Mutating a minibinder against a ribonuclease P protein

The target was the protein component of ribonuclease P from Alphaproteobacteria: MQRRQDFLAANAGRRAPMPGFVLLVRDRADGDPTKRVGFTVTKKIGNAVVRNRMKRRLRMLARELLPTGGVAGADHVLIGRDGGIERDYALLRAELDKALRKIASPDYRAPPPRPPRKPGRKPSGR

The starting design was a 66-residue minibinder: EFSEEEFEELILAVLIELMRSYPADDEISNSNGKVKFYDFEDFADKEELLKFLKSNGFYKFLYFFQ

The two are predicted to dock like this:
């Protein structure tokens, strides 16, 4: 556990969690200004149709926002979350824009660890 | 055993390696530079990620699952 935590801390990128996704960014420090971005979702958010739609929405947002935003020379990862499935596209766009600015900020601070979100979830109306 | 944050950091480390190893799925080039885009597999949990890593020969990450 401690050895794993030390490795993760040494290799950790900057993170900006948002309601519909988390953005993770790590500078390559290789002199190449190319930005790279990868997309995945957790399978817990839904079936393949739901997940593919979520990834498509994140990809579209990244195509819009990464050319002028993000961190030159860095690798970016977007991990879709269940909060993004039904989230309005304009909200997702604003949140990705905010996340990208937070990651690039000289005032960046790592967010606190998240508490468990769904312990013992019951089926109920929304 | 993995916290949500630890799993996400492991995903980041793995995907960085995949972006180094495979060609991009798409790219944009303009006056602001180049952006390369990569679509990855989805992972439900550490077990699926472990299976993926073994199947694709990424053995250097396996000790995280012990």
């Amino acid at each position: 556990m401690q050895r794993r935590q030390d490795f993760l801390a040494a290799n950790a990128g900057r993170r900006a969690p948002m309601p519909g996704f988390v953005l993770l960014v790590r500078d390559r420090a290789d002199g190449d200004p190319t930005k790279r971005v990868g997309f995945t979702v957790t399978k817990k958010i839904g079936n393949a149709v739901v997940r593919n739609r979520m990834k498509r929405r994140l990809r579209m947002l990244a195509r819009e926002l990464l050319p002028t935003g993000g961190v030159a020379g860095a690798d970016h990862v977007l991990i879709g979350r269940d909060g993004g499935i039904e989230r309005d596209y304009a909200l997702l766009r604003a949140e990705l824009d905010k996340a990208l600015r937070k990651i690039a900020s000289p005032d960046y601070r790592a967010p606190p660890p998240r508490p468990p979100r769904k312990p013992g979830r019951k089926p109920s109306g929304r | 055993e993995f916290s949500e944050e630890e799993f996400e950091e492991l995903i980041l480390a793995v995907l960085i390696e995949l972006m180094r190893s495979y060609p991009a799925d798409d790219e944009i080039s303009n006056s602001n530079g180049k952006v390369k885009f990569y679509d990855f597999e989805d992972f439900a949990d550490k077990e699926e990620l472990l299976k993926f890593l073994k199947s694709n020969g990424f053995y250097k990450f396996l000790y995280f699952f012990q």

The site was a β-sheet and its flanking helices, rich in arginine and lysine. The binder's second strand, residues 34 to 40, paired with the target's edge strand along K35, V37 and F39. Its first helix lay across the sheet, over target L24, V77 and I79, while acidic side chains met target R15, R51, K55, R59, R63 and R81. All structures and effects on binding here came from prediction, not from laboratory tests.

1. Given M19Q and V35E, the model expected weaker binding than for the starting design. Binder Q19 still touched target R36 but lost the methionine's packing on D75. Binder E35 kept the valine's neighbours, target K35, L66 and P67, which put a carboxylate against a largely nonpolar patch. Either loss of hydrophobic character could have been responsible, and neither mutation was kept.

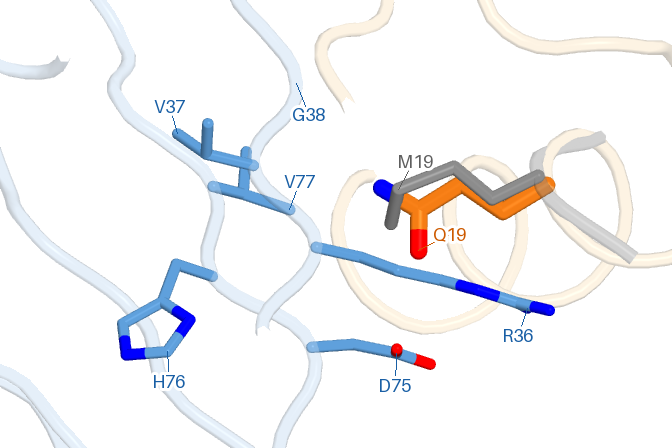
M19Q near target R36 and D75, with the old side chain gray, the new one orange and target residues blue. Each close-up shows one of several predicted models, with close polar atoms joined by dashes; the text goes by what most predictions agree on, which may be fewer bonds.

2. Assessing E5R with A44F suggested better binding, and this mutant became the parent. In the loop after the binder's paired strand, A44 had touched only target K43, whereas F44 packed on T42, K43, K44 and R51, probably exploiting the aliphatic stems of the basic residues. Binder F43 gained a backbone hydrogen bond with target V41, binder F7 reached T42, and binder E4 formed a salt bridge with K43. In the first helix, R5 traded a hydrogen bond to the target's R114 backbone for one to P111, and sat close to the like-charged R15. The phenylalanine seemed the likelier contributor, though it was not tested alone.

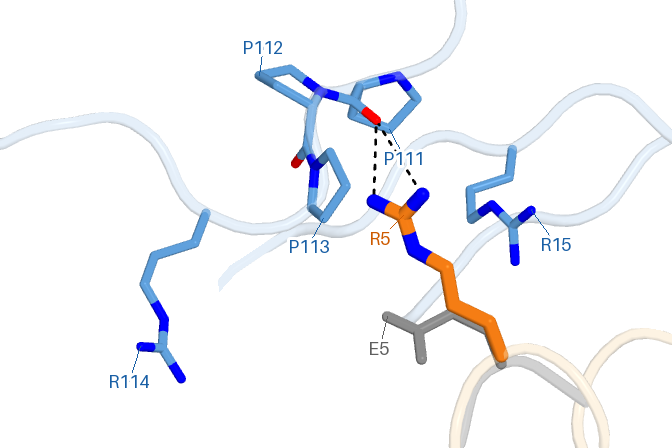
E5R beside target R15 and the stretch from P111 to R114.

3. With E6M and Y63F in place, predicted binding stayed about level, and the parent was retained. Binder M6 kept its contact with target L8 but gave up the glutamate's salt bridge to R4. In the binder's third helix, F63 touched target F7 as well as R3. Either these changes mattered little or they cancelled.

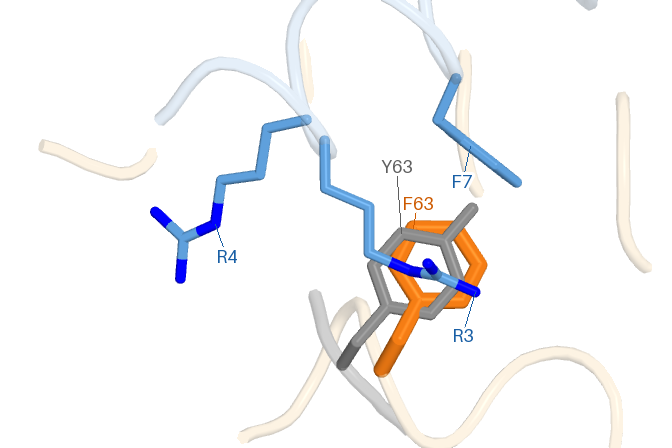
Y63F near target R3, R4 and F7.

4. Judged against the parent, R5D with I28V conferred no real change in predicted binding and was not kept. Binder D5 replaced the like-charge approach with salt bridges to target R15 and R114, and hydrogen-bonded to the R114 backbone. V28, in the binder's first strand, packed on target R63 as isoleucine had. Since reversing the charge made so little difference, position 5 apparently did not need to be positive.

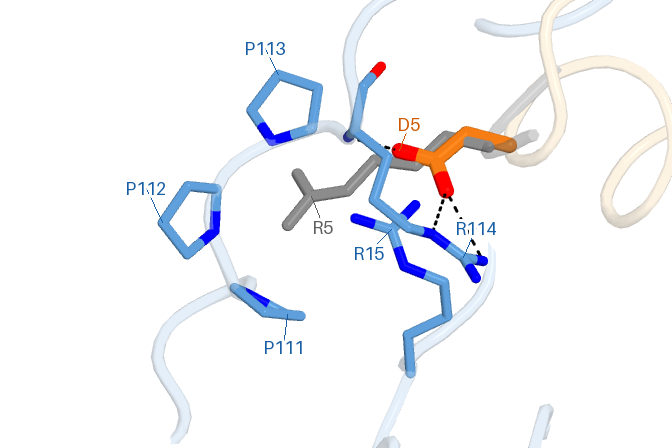
R5D with target R15, P111 and R114.

5. For E8D with A13G, the model expected diminished binding, so the parent stood. Binder D8 preserved the salt bridges to target R15 and R81 and even added contact with L24. G13 lost the alanine's packing on target F7 and N11. Glycine also tends to destabilize a helix, making it the more plausible culprit, although the shorter acid could have contributed.

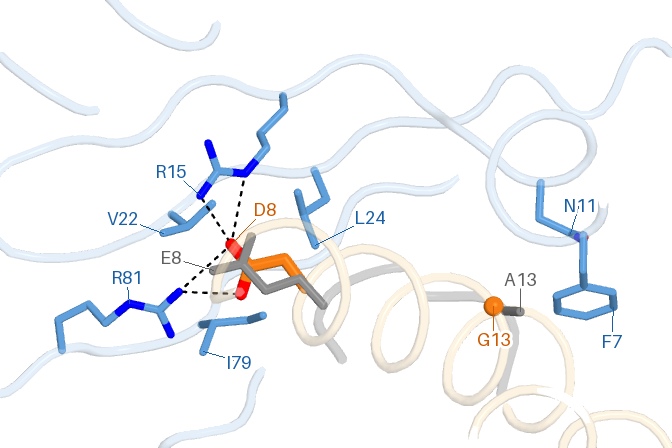
E8D and A13G, with target F7, N11, R15, I79 and R81.

6. Evaluation of R5M with I11A pointed to much poorer binding, and both were discarded. Neither new side chain held a steady target contact. Binder R5 had reached target R15 and P111, and binder I11 had packed on T42. The damage spread along the helix, with binder F7 leaving target T42, L15 leaving T40 and E4 losing its bridge to K43. Truncating I11 may have unseated the helix, but the two effects could not be separated.

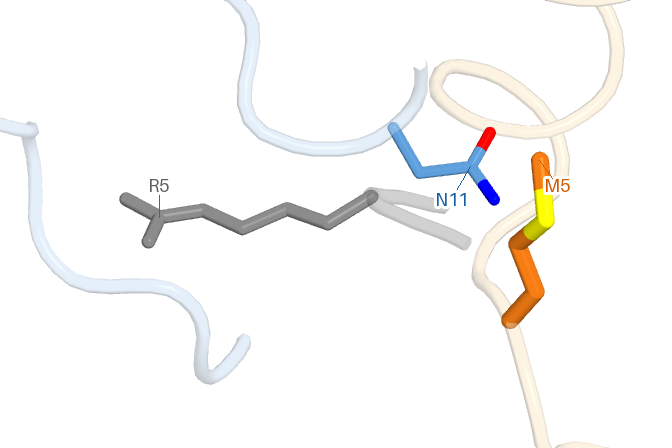
R5M near target N11, with the old binder laid onto the new pose.

7. With E41D and F43Y in the binder's loop, predicted binding fell, and the parent was unchanged. Binder D41 kept the backbone hydrogen bond to target T40. Y43, however, lost the phenylalanine's backbone pairing with target V41 and only grazed K43. Binder F7 and E4 again lost their contacts with target T42 and K43. The added hydroxyl may have disturbed how the loop sat, though D41 could have shared the blame.

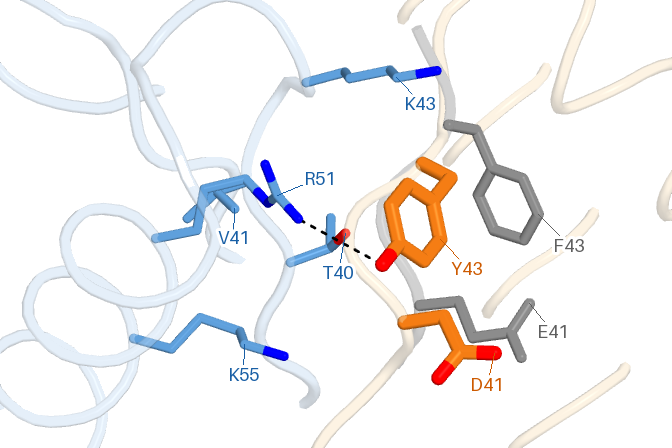
F43Y and E41D alongside target T40, V41 and K43.

8. Compared with the parent, E9Q with K36H left predicted binding essentially unchanged and was not adopted. Binder E9 had only brushed target L8 and A12, and Q9 brushed L8 alone. Binder H36 retained the packing on target T34 and the backbone hydrogen bonds with K35 and V37. Strand pairing uses main-chain atoms, which probably explained the tolerance.

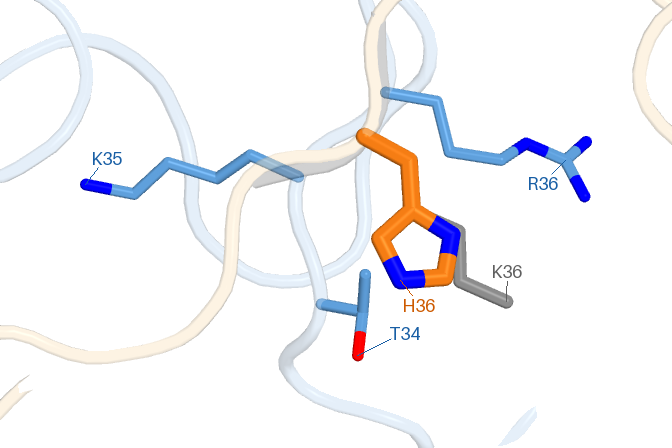
K36H opposite target T34, K35 and R36.

9. Given E4I and Y63F, the model expected about the same binding, and the parent stayed. Binder I4 lost the glutamate's salt bridges to target K43 and R81 and scarcely touched either residue, while binder F63 again added target F7. Those bridges seemed dispensable, perhaps because exposed ion pairs gain little over contact with water.

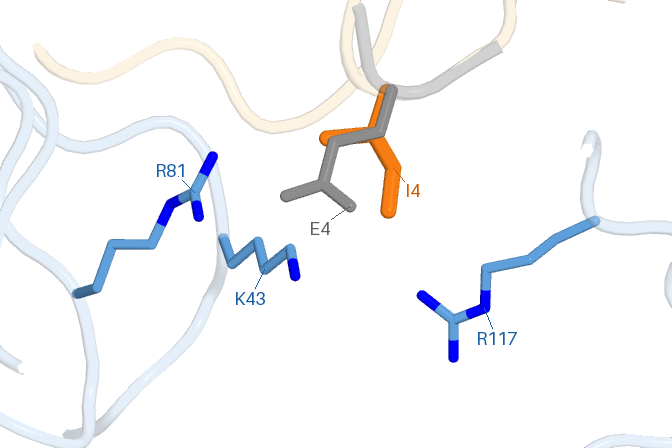
E4I near target K43 and R81.

10. Modelling R5Q with D42I suggested weaker binding, and neither was carried forward. Binder D42 had bridged target R51 and K55 and hydrogen-bonded to the V41 backbone. I42 made only a backbone hydrogen bond to T40, leaving the basic pair without that acidic partner. Binder Q5 still touched target R15 but lost the bond to P111, and binder F7 left T42. The missing aspartate offered the clearest chemical explanation, without being isolated.

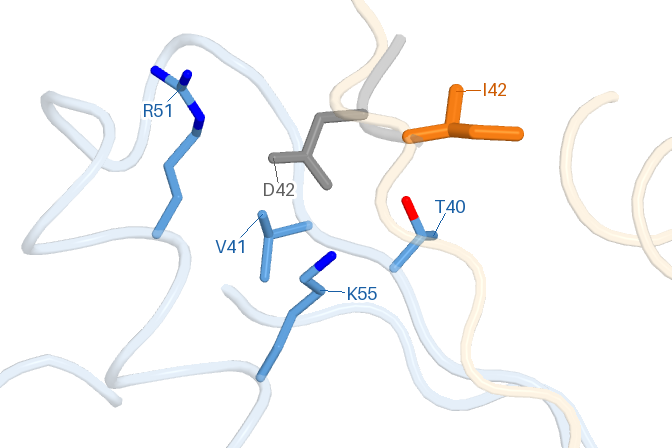
D42I among target T40, V41, R51 and K55.

11. With E9Y and F43L introduced, predicted binding dropped, so the parent was kept. Binder Y9 did more than the glutamate, packing on target A12, G13 and R15 and hydrogen-bonding to the G13 backbone. Binder L43 still paired with target V41, but neighbouring D42 lost its bond to that residue, and binder F7 and E4 lost target T42 and K43. Both replacements of F43 had thus coincided with lost contacts in this corner, hinting that its ring helped organize the loop.

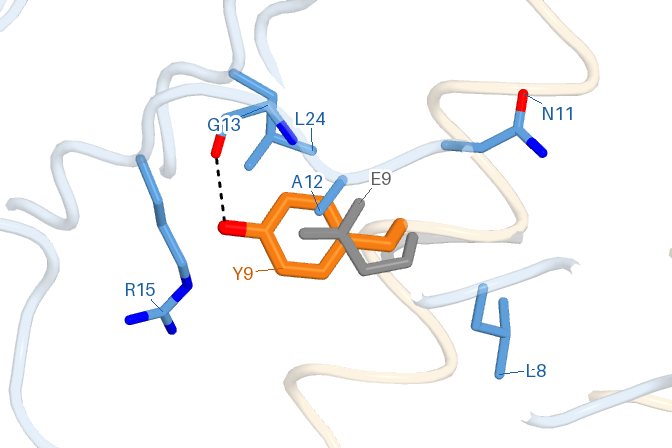
E9Y beside target A12, G13 and R15.

12. Set against the parent, A13I with E41P conferred improved predicted binding, and this mutant became the new parent. Binder I13 met the same target residues as alanine, F7 and N11, presumably with more nonpolar surface, consistent with the poorer showing of the glycine mutant. Binder P41 kept the backbone hydrogen bond to target T40 and may have stiffened the loop. Binder M19 also picked up target V37. The contacts changed too little to assign the gain to either mutation.

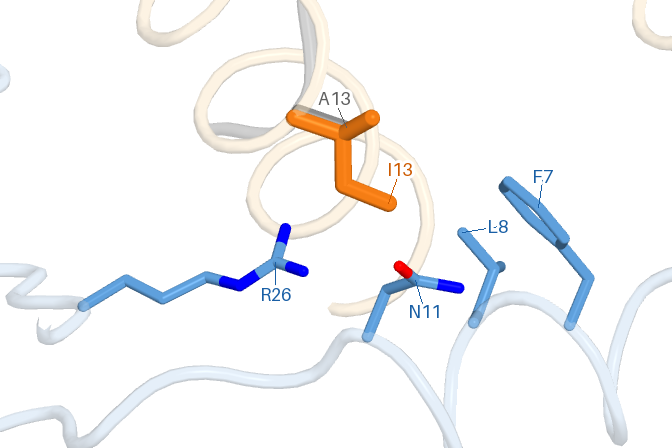
A13I next to target F7 and N11.

13. For S31K with V35I, the model expected essentially unaltered binding, and the parent remained. Binder position 31, in a loop, made no steady target contact as serine or lysine. Binder I35 packed on target K35, L66 and P67 just as valine had, as might be expected of another nonpolar, β-branched residue.

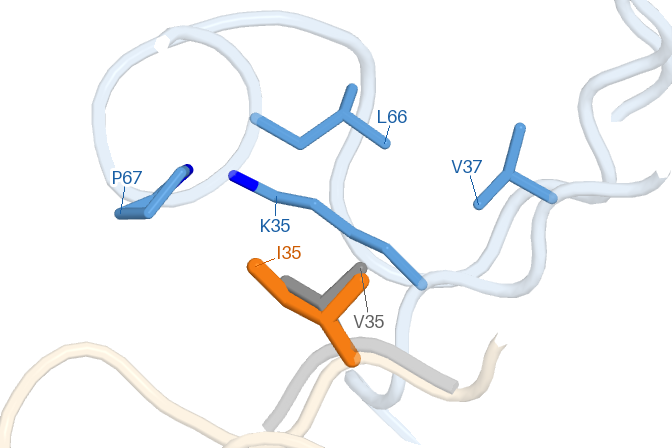
V35I against target K35, L66 and P67.

14. Assessment of I16M with V35I suggested little change in binding, and neither was retained. M16, in the binder's first helix, took over the isoleucine's packing on target R26 and D75, and binder I35 kept its usual neighbours. Both positions appeared to accept a similar hydrophobic side chain without benefit.

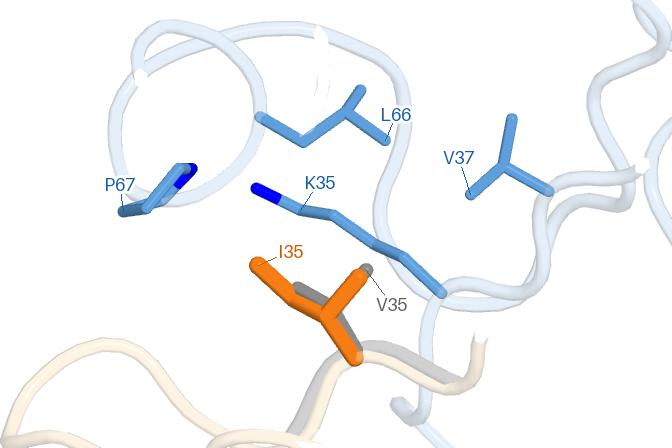
V35I in this mutant, with target K35, V37, L66 and P67.

15. With E6L and F40M in place, predicted binding declined, and both were dropped. Binder L6 lost the contact with target L8, which glutamate and methionine had both made. Binder E1 and F2 also left target R4, and binder I13 left target F7. Binder M40 preserved the packing on target G38 and F39 and the backbone bonds. The visible losses thus centred on the binder's N-terminal region, though a flat ring may also have covered G38 better than methionine did.

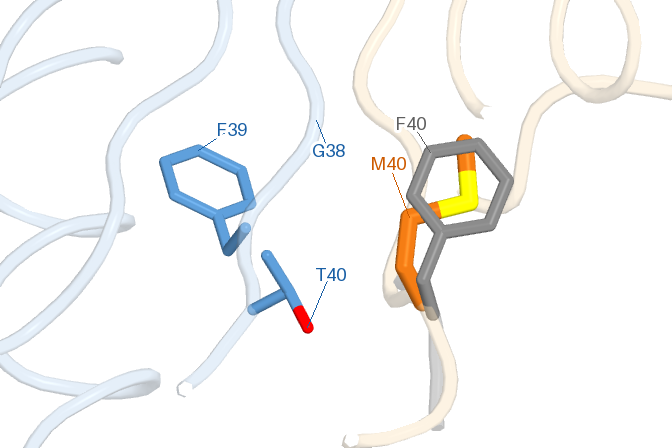
F40M over target G38, F39 and T40.

16. Relative to the parent, E8A with L12E conferred much weaker predicted binding and was rejected. Binder A8 lost the salt bridges to target R15 and R81 and the packing on I79, barely reaching L24. Binder E12 still touched target L24 but lost V77, placing a charge where leucine had covered a hydrophobic patch. Lost ion pairs and a poorly solvated carboxylate could each have been costly.

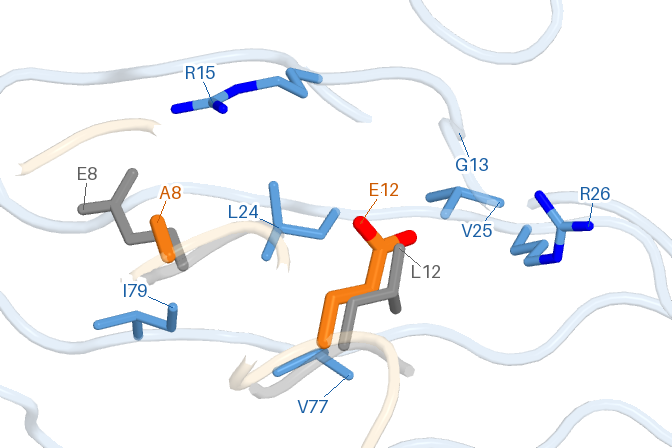
L12E and E8A, with target R15, L24, V77 and I79.

The best design was mutant 12, which carried E5R, A13I, E41P and A44F and was predicted to bind far better than the start, with a confidently modelled interface: EFSEREFEELILIVLIELMRSYPADDEISNSNGKVKFYDFPDFFDKEELLKFLKSNGFYKFLYFFQ

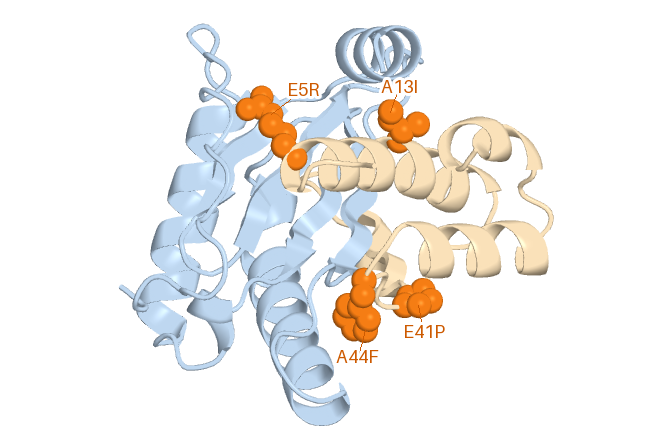
The final complex, with the target pale blue, the binder pale orange and side chains that differ from the start as orange spheres.

Because mutations came in pairs, individual preferences remained inferences. The predictions favored a binder strand paired with target K35 to F39, with valine or isoleucine at binder position 35 and phenylalanines retained at 37 and 40. They favored a hydrophobic face on the first helix: I11 on target T42, L12 on L24 and V77, I13 on F7 and N11, L15 on T40 and V77, and M19 by R36 and V37. In the loop, they favored binder P41, F43 and a broad F44 lying against target T42 to K44 and R51.

Acids appeared most useful at binder position 8, facing target R15 and R81, and at 42, facing R51 and K55. Binder positions 4, 31, 36 and 63 tolerated the changes tried, and 5 accepted either charge. The predictions argued against shrinking the helix's contact residues, putting acids on the nonpolar patches met by binder 12 and 35, replacing F43, or removing the charge at 8 or 42.